The target is an inhibitor I9 domain-containing protein from an unclassified Streptomyces.

Target sequence, possibly a single domain: MIRYVGQSAGAAAAAPADWPTYLITVRRGLDPGTVARSYGITPVHVYRHALNGFAAPLSPEQVTALQETPLVESVEEDGAASGAGATA

Starting nanobody, numbered sequentially like the target: QVQLVESGGGSVQPGESLRLSCQASGRLSYFLALAWYRQAPGKQRELVARILAGGATEYGDSAWGRFTISRDNTRNTVYLQMTSLNVEDTAVYYCNGERFDEDDLSTTVDYWGRGTQVTVSS

Here is the predicted structure of the unmutated complex.
Amino acid sequence: MIRYVGQSAGAAAAAPADWPTYLITVRRGLDPGTVARSYGITPVHVYRHALNGFAAPLSPEQVTALQETPLVESVEEDGAASGAGATA
Amino acid sequence: QVQLVESGGGSVQPGESLRLSCQASGRLSYFLALAWYRQAPGKQRELVARILAGGATEYGDSAWGRFTISRDNTRNTVYLQMTSLNVEDTAVYYCNGERFDEDDLSTTVDYWGRGTQVTVSS
């Protein structure tokens, strides 16, 4: 019998409402769902056609972890891609 | 070529501790999961502990509460800290790593070390 102990306990729980949604581009050819699962992430959407990746609300720790793995090509905050921001 | 090399096995008395190490020839960040398995003579190979890329851990019933898996990406090393060892822990311990198959990225493959012997006897 295998017992789960660790950080994946939050994988089934909804992310906090104020975590931004990110678009994660996974290295071409890799299954995006498999990558998300290995990081304890439940995606809100998985893309497998023109984009190979997933969208998910992420904590800052998850963003850092995904930016450091060679399995991920990019991590971009969804809706913040303008860069200029509408702060005015 | 990916290689996993275990070390730290040996002979100890019941109640003692050992720490096993597994060093990978490639970056640990390329693995989806890293694990320790063991096999005693005449028994099936069994999961001892697993750590996922994101840090979540799993333990087999025989290890729960006594053993701790951890990883150090800087040293490309995975550890198994074993405490309160007893004679039933005598086995060959194997390091295992799961990653995407470089020849078919839609699938995964397991890499196995050669194993390290742990013997617990009075």

All structures and statements about binding here come from computation, not from experiment.

## Variant 1: three loops

With L32N, A53D and F100M, the nanobody is a much poorer predicted binder. The original side chains meet target Thr34 and Ser38 (Leu32), Ser38 and Tyr39 (Ala53), and Leu30, Thr34 and Val35 (Phe100). The variant has no reliable pose, perhaps because it trades nonpolar packing for polar groups and loses an aromatic ring. The starting design remains the baseline.

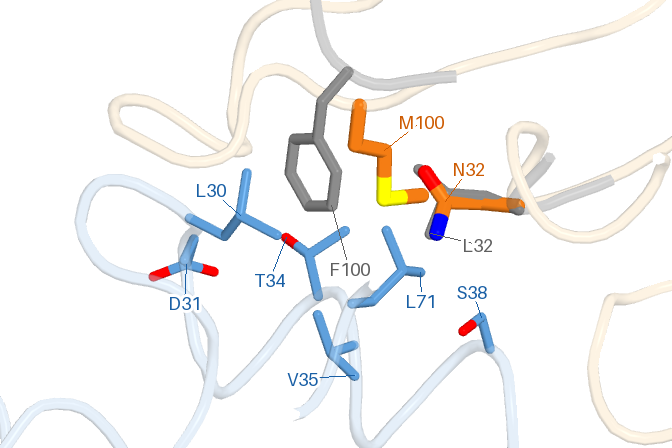
F100M and L32N, overlaid on the earlier pose near target Leu30, Thr34, Val35 and Ser38, with old side chains gray, new ones orange and target residues blue. Dashes in these pictures mark polar contacts in a single prediction; the description keeps to bonds found in a majority of the models.

## Variant 2: CDR3

L105G and T107K together are predicted to strengthen binding greatly. Leu105 rests against target Gly29 and Leu30, whereas Gly105 forms backbone-to-backbone hydrogen bonds with Gly29 and Asp31. Binder Phe100 also reaches target Leu71. Glycine may let the loop approach more closely, and position 107 has no lasting contact either way, but neither mutation is tested alone. Both enter the baseline.

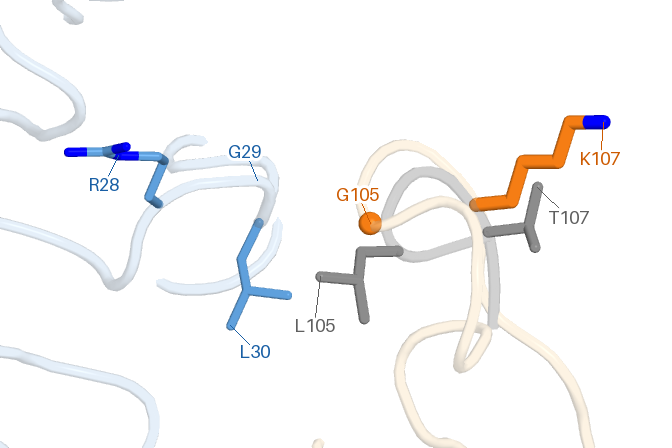
L105G and T107K, with target Arg28, Gly29 and Leu30.

## Variant 3: position 29

S29K leaves predicted binding essentially unchanged. In CDR1, Ser29 only grazes target residues 69 to 71, while lysine lies against Glu68 and Pro70 and hydrogen-bonds to the Glu68 backbone. The cost of ordering a flexible side chain may cancel the gain. Serine stays.

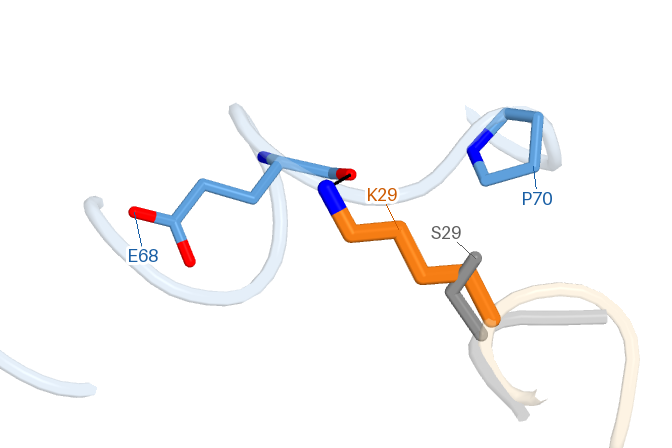
S29K beside target Glu68 and Pro70.

## Variant 4: CDR2

The combination of L52T, G54Y and T57Y comes out far behind in the prediction. Thr52 adds a hydrogen bond to the target's Ser38 backbone, and the tyrosines spread over new surface, including Gln7, Ala11 and Gln62. However, position 54 loses its backbone bond to Ser38, Ala53 stops packing there, and Phe100 leaves target Leu71. The bulky rings may disturb the central fit.

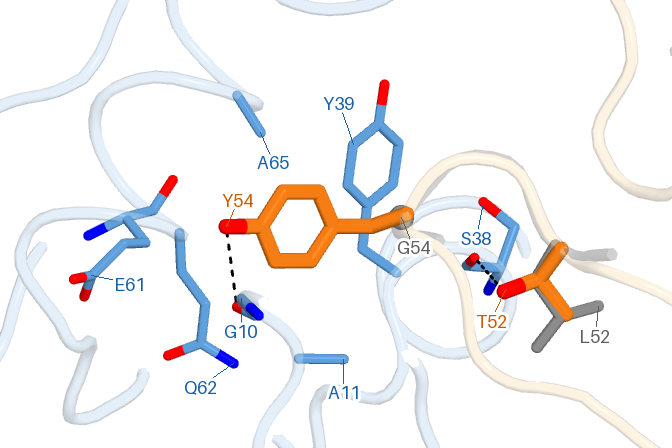
G54Y and L52T, with target Ala11, Ser38, Tyr39, Glu61 and Gln62.

## Variant 5: position 30

Y30D is expected to be a weaker binder. Tyr30 of CDR1 lies against target Pro70, and aspartate keeps no stable contact. A short, charged side chain is probably a poor partner for proline's nonpolar ring.

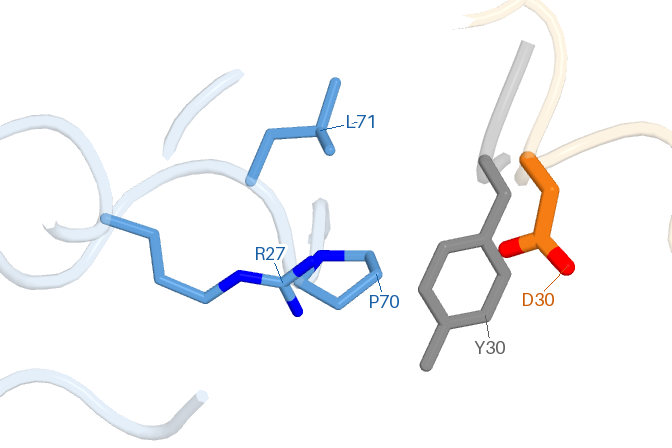
Y30D near target Arg27, Pro70 and Leu71.

## Variant 6: positions 53 and 54

A53Y with G54L is predicted to bind far more weakly. In the baseline, both residues hydrogen-bond backbone to backbone with target Ser38, and Ala53 nestles against Ser38 and Tyr39. So close an approach probably leaves little room for large side chains, and no dependable pose emerges.

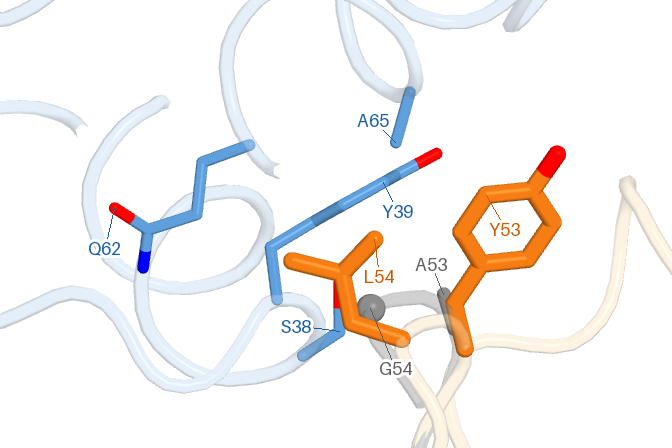
G54L and A53Y, with target Ser38, Tyr39, Gln62 and Ala65.

## Variant 7: position 32

L32M is predicted to weaken binding. Methionine keeps this CDR1 position's contacts with target Thr34 and Ser38 and adds Leu71, while binder Glu98 gains a salt bridge to target Arg37. The contacts do not explain the decline, and leucine stays.

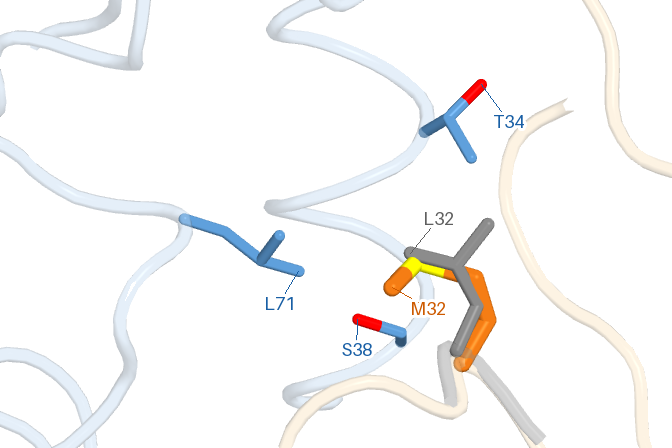
L32M among target Thr34, Ser38 and Leu71.

## Variant 8: positions 52 and 58

L52G and E58L yield a much poorer predicted binder. Gly52 scarcely reaches target Ser38, which Leu52 covers, and binder Gly54 loses its backbone bond there. Leu58 keeps glutamate's contact with target Tyr4 but not Ile2. Although binder Ser29 gains Pro70, a looser CDR2 is a plausible cause.

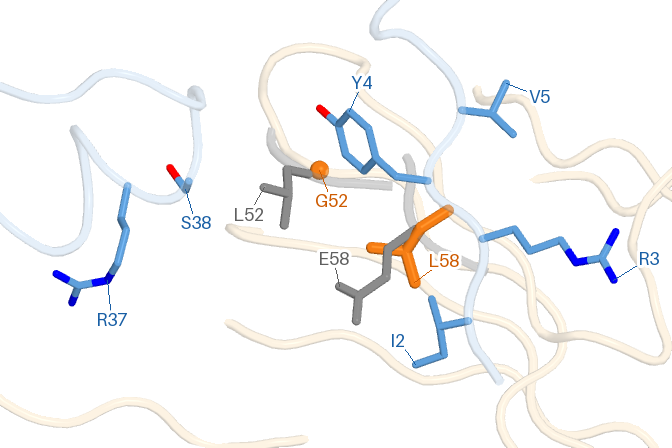
E58L and L52G, with target Ile2, Tyr4, Arg37 and Ser38.

## Variant 9: positions 30, 53 and 106

Together, Y30V, A53L and S106G fall far behind in the prediction. They alter the partners of target Pro70 and Ser38, plus a serine that merely brushes Gly29 and Asp31. No convincing pose remains. Crowding at 53 would fit variant 6, though the effects cannot be separated.

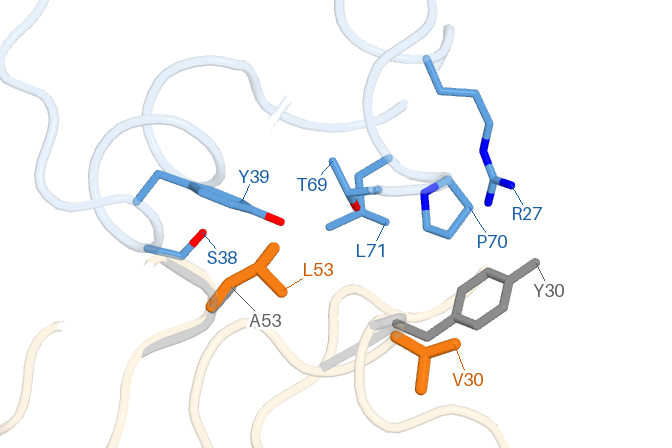
A53L and Y30V, overlaid on the earlier pose near target Ser38, Tyr39 and Pro70.

## Variant 10: position 58

E58Y is predicted to bind about as well as the baseline. Tyrosine meets target Ile2 and Tyr4 just as glutamate does. Binder Ala56 gains contact with Tyr4, and Thr57 a backbone bond to target Val5, but these additions along the target's N-terminal stretch appear to matter little. Glutamate stays.

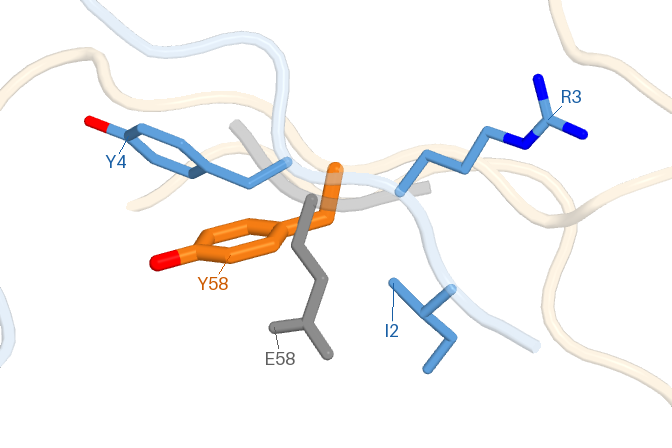
E58Y beside target Ile2, Arg3 and Tyr4.

## Variant 11: positions 29 and 54

The S29G and G54S variant is expected to be a weaker binder. Gly29 gains a hydrogen bond from its backbone to target Thr69. Ser54 touches target Tyr39 but lacks glycine's backbone bond to Ser38. That loss is the likelier cause, suggesting that even a small side chain disturbs this spot.

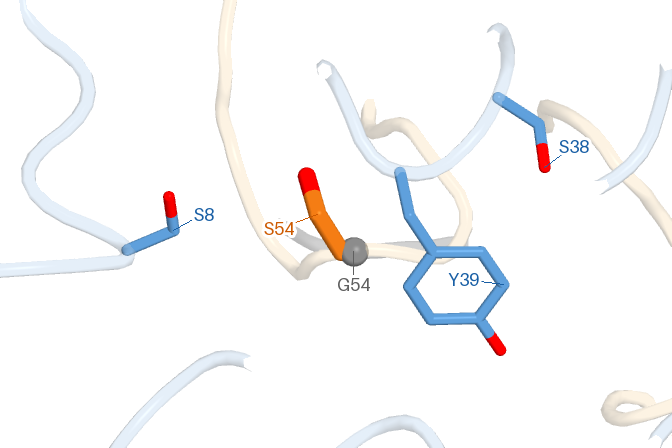
G54S near target Ser8, Ser38 and Tyr39.

## Variant 12: positions 52 and 105

L52Y plus G105R is predicted to weaken binding sharply. The baseline has Leu52 against target Ser38 and Gly105 bonded to the backbone of Gly29 and Asp31. The variant finds no reliable pose, and added bulk at either site could be responsible.

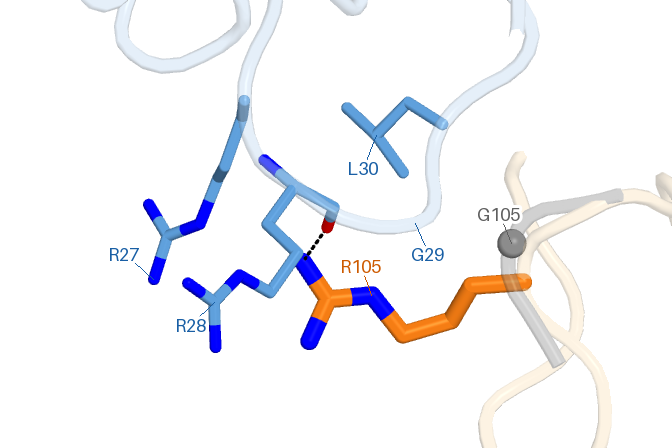
G105R, with target Arg27, Arg28, Gly29 and Leu30.

## Variant 13: positions 27, 58 and 100

R27M, E58D and F100Y make a far poorer predicted binder. Phe100 sits among target Leu30, Asp31, Thr34, Val35 and Leu71, but Tyr100 instead packs and hydrogen-bonds with target Arg27. Asp58 forms a salt bridge with target Arg37, Met27 loses arginine's faint contacts, and binder Leu32 and Ala53 leave Ser38. The new hydroxyl may suit the largely nonpolar site poorly, though it is not tested alone.

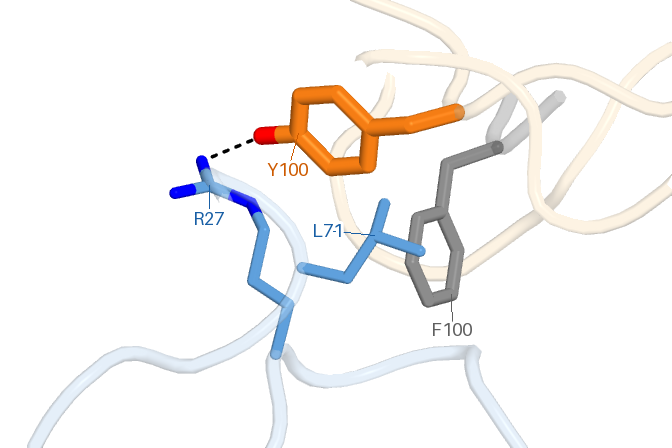
F100Y near target Arg27 and Leu71, with the old binder overlaid on the new pose.

## Variant 14: positions 53, 59 and 105

A53F, Y59V and G105H are together predicted to bind much more weakly. The replaced residues all make backbone bonds, to target Ser38, Arg3, and Gly29 and Asp31 respectively. No credible pose results, possibly because rings now crowd two sites of close approach.

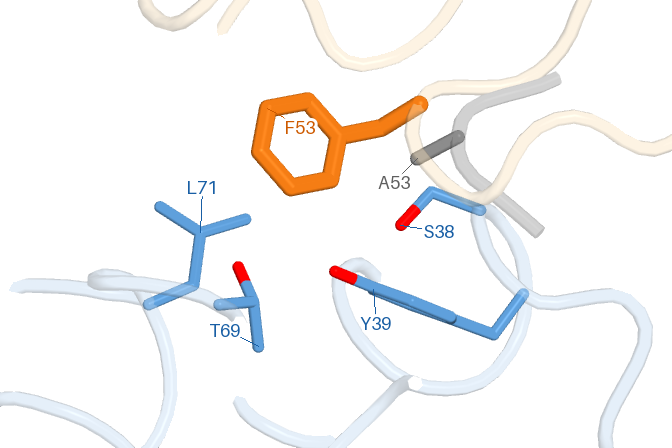
A53F, with target Ser38, Tyr39, Thr69 and Leu71.

## Variant 15: position 52

L52T alone comes out ahead in the prediction. Leucine's packing on target Ser38 gives way to a hydrogen bond with that residue's backbone, and the pose shifts. A compact hydroxyl side chain seems to suit this helix, which points to the tyrosines as the problem in variant 4. Thr52 joins the baseline.

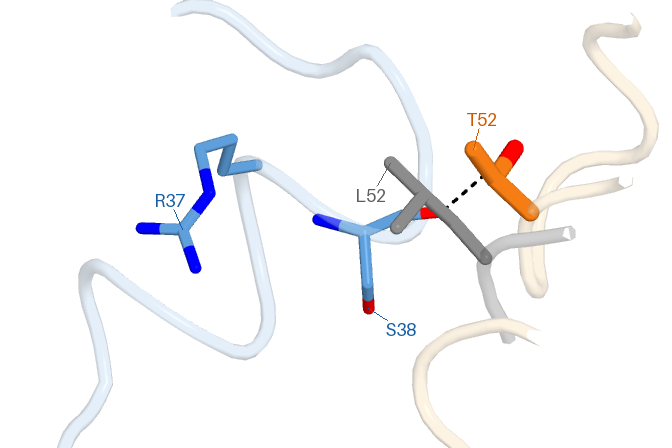
L52T beside target Arg37 and Ser38.

## Variant 16: CDR1 and position 99

With S29T, Y30V and R99A, the nanobody is predicted to bind more tightly. Thr29 keeps the current baseline's hydrogen bond to target Thr69, packs on Thr69 in place of Pro70, and adds a bond to the Glu68 backbone. Val30 still meets target Pro70, so an aromatic ring seems unnecessary. Position 99 has no stable contact before or after. The pose shifts again, and all three mutations are kept, with no way to divide the credit.

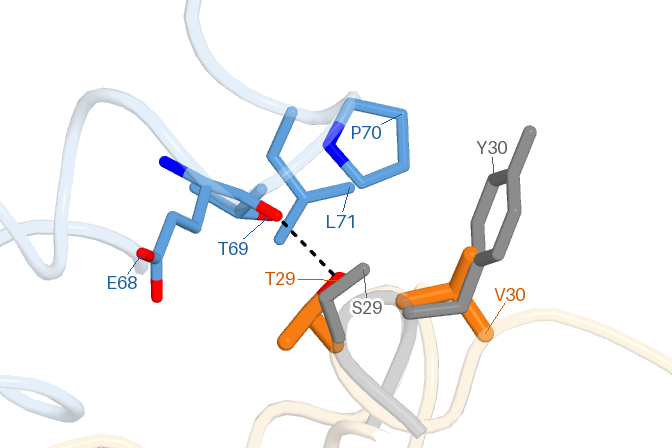
S29T and Y30V along target Glu68, Thr69, Pro70 and Leu71.

## Variant 17: position 100

F100Q is expected to be a much weaker binder. Phenylalanine's contacts with target Leu30, Asp31, Thr34, Val35 and Leu71 give way to no reliable pose at all. This single mutation suggests that the ring is an anchor that a flexible, polar amide cannot replace.

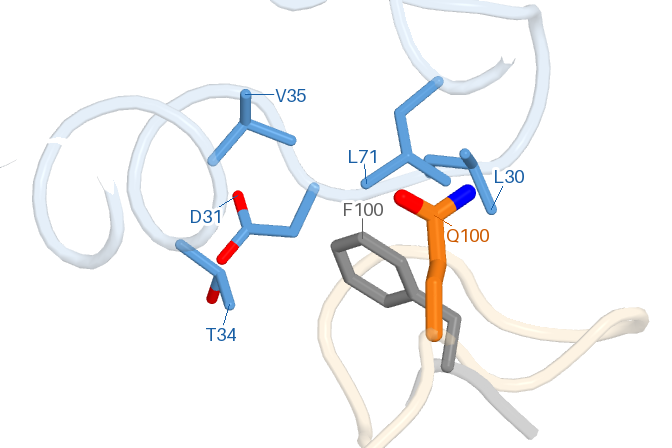
F100Q, overlaid on the earlier pose among target Leu30, Asp31, Thr34, Val35 and Leu71.

## Variant 18: positions 32, 59 and 100

L32I, Y59D and F100D come out far behind in the prediction, without a dependable pose. Tyr59 has no lasting contact in this baseline, while Leu32 meets target Thr34 and Ser38. Putting a charge into Phe100's nonpolar site is probably damaging enough by itself.

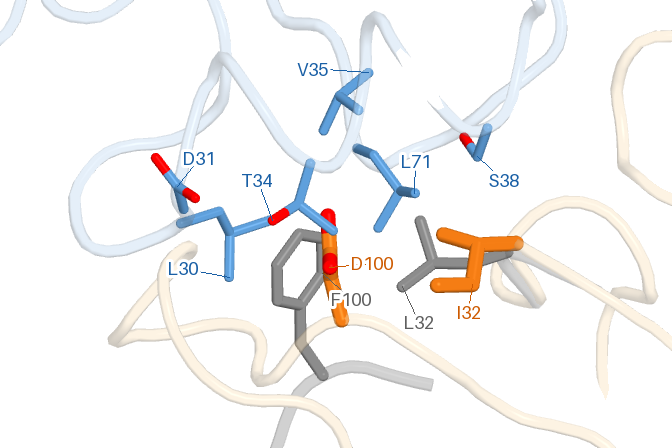
F100D and L32I, overlaid on the earlier pose near target Leu30, Thr34, Val35, Ser38 and Leu71.

## What the predictions favor

The best design is variant 16, a far better predicted binder than the start, with a confidently modelled interface. It carries S29T, Y30V, L52T, R99A, L105G and T107K.

Final sequence: QVQLVESGGGSVQPGESLRLSCQASGRLTVFLALAWYRQAPGKQRELVARITAGGATEYGDSAWGRFTISRDNTRNTVYLQMTSLNVEDTAVYYCNGEAFDEDDGSKTVDYWGRGTQVTVSS

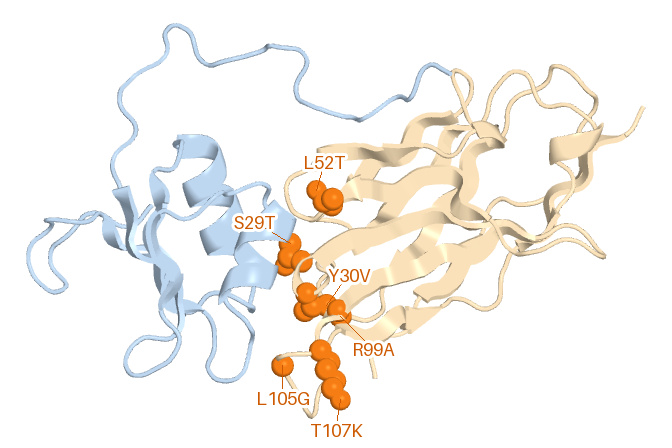
The final complex, with the target pale blue, the binder pale orange and side chains that differ from the start as orange spheres.

The predictions favor a nonpolar anchor flanked by hydrogen bonds to the target's backbone. Binder Phe100 occupies the patch around target Leu30, Val35 and Leu71, with binder Leu32 against Thr34 and Ser38. Target Ser38 is best met by a small hydroxyl side chain at 52, alanine at 53 and glycine at 54. Gly105 lies close to the backbone of target Asp31. In CDR1, Arg27 and Thr29 bond to the target's Glu68 backbone, while a nonpolar surface at 30 covers Pro70. Framework Trp64 rests on target Tyr4.

The models argue against replacing Phe100, especially with a polar residue, and against aspartate at 30 or methionine at 32. Bulk at 53, 54 or 105 also looks unfavorable, though that evidence comes largely from combined mutations. Extra contacts elsewhere are not expected to make up for losing the anchor or the backbone bonds to target Ser38.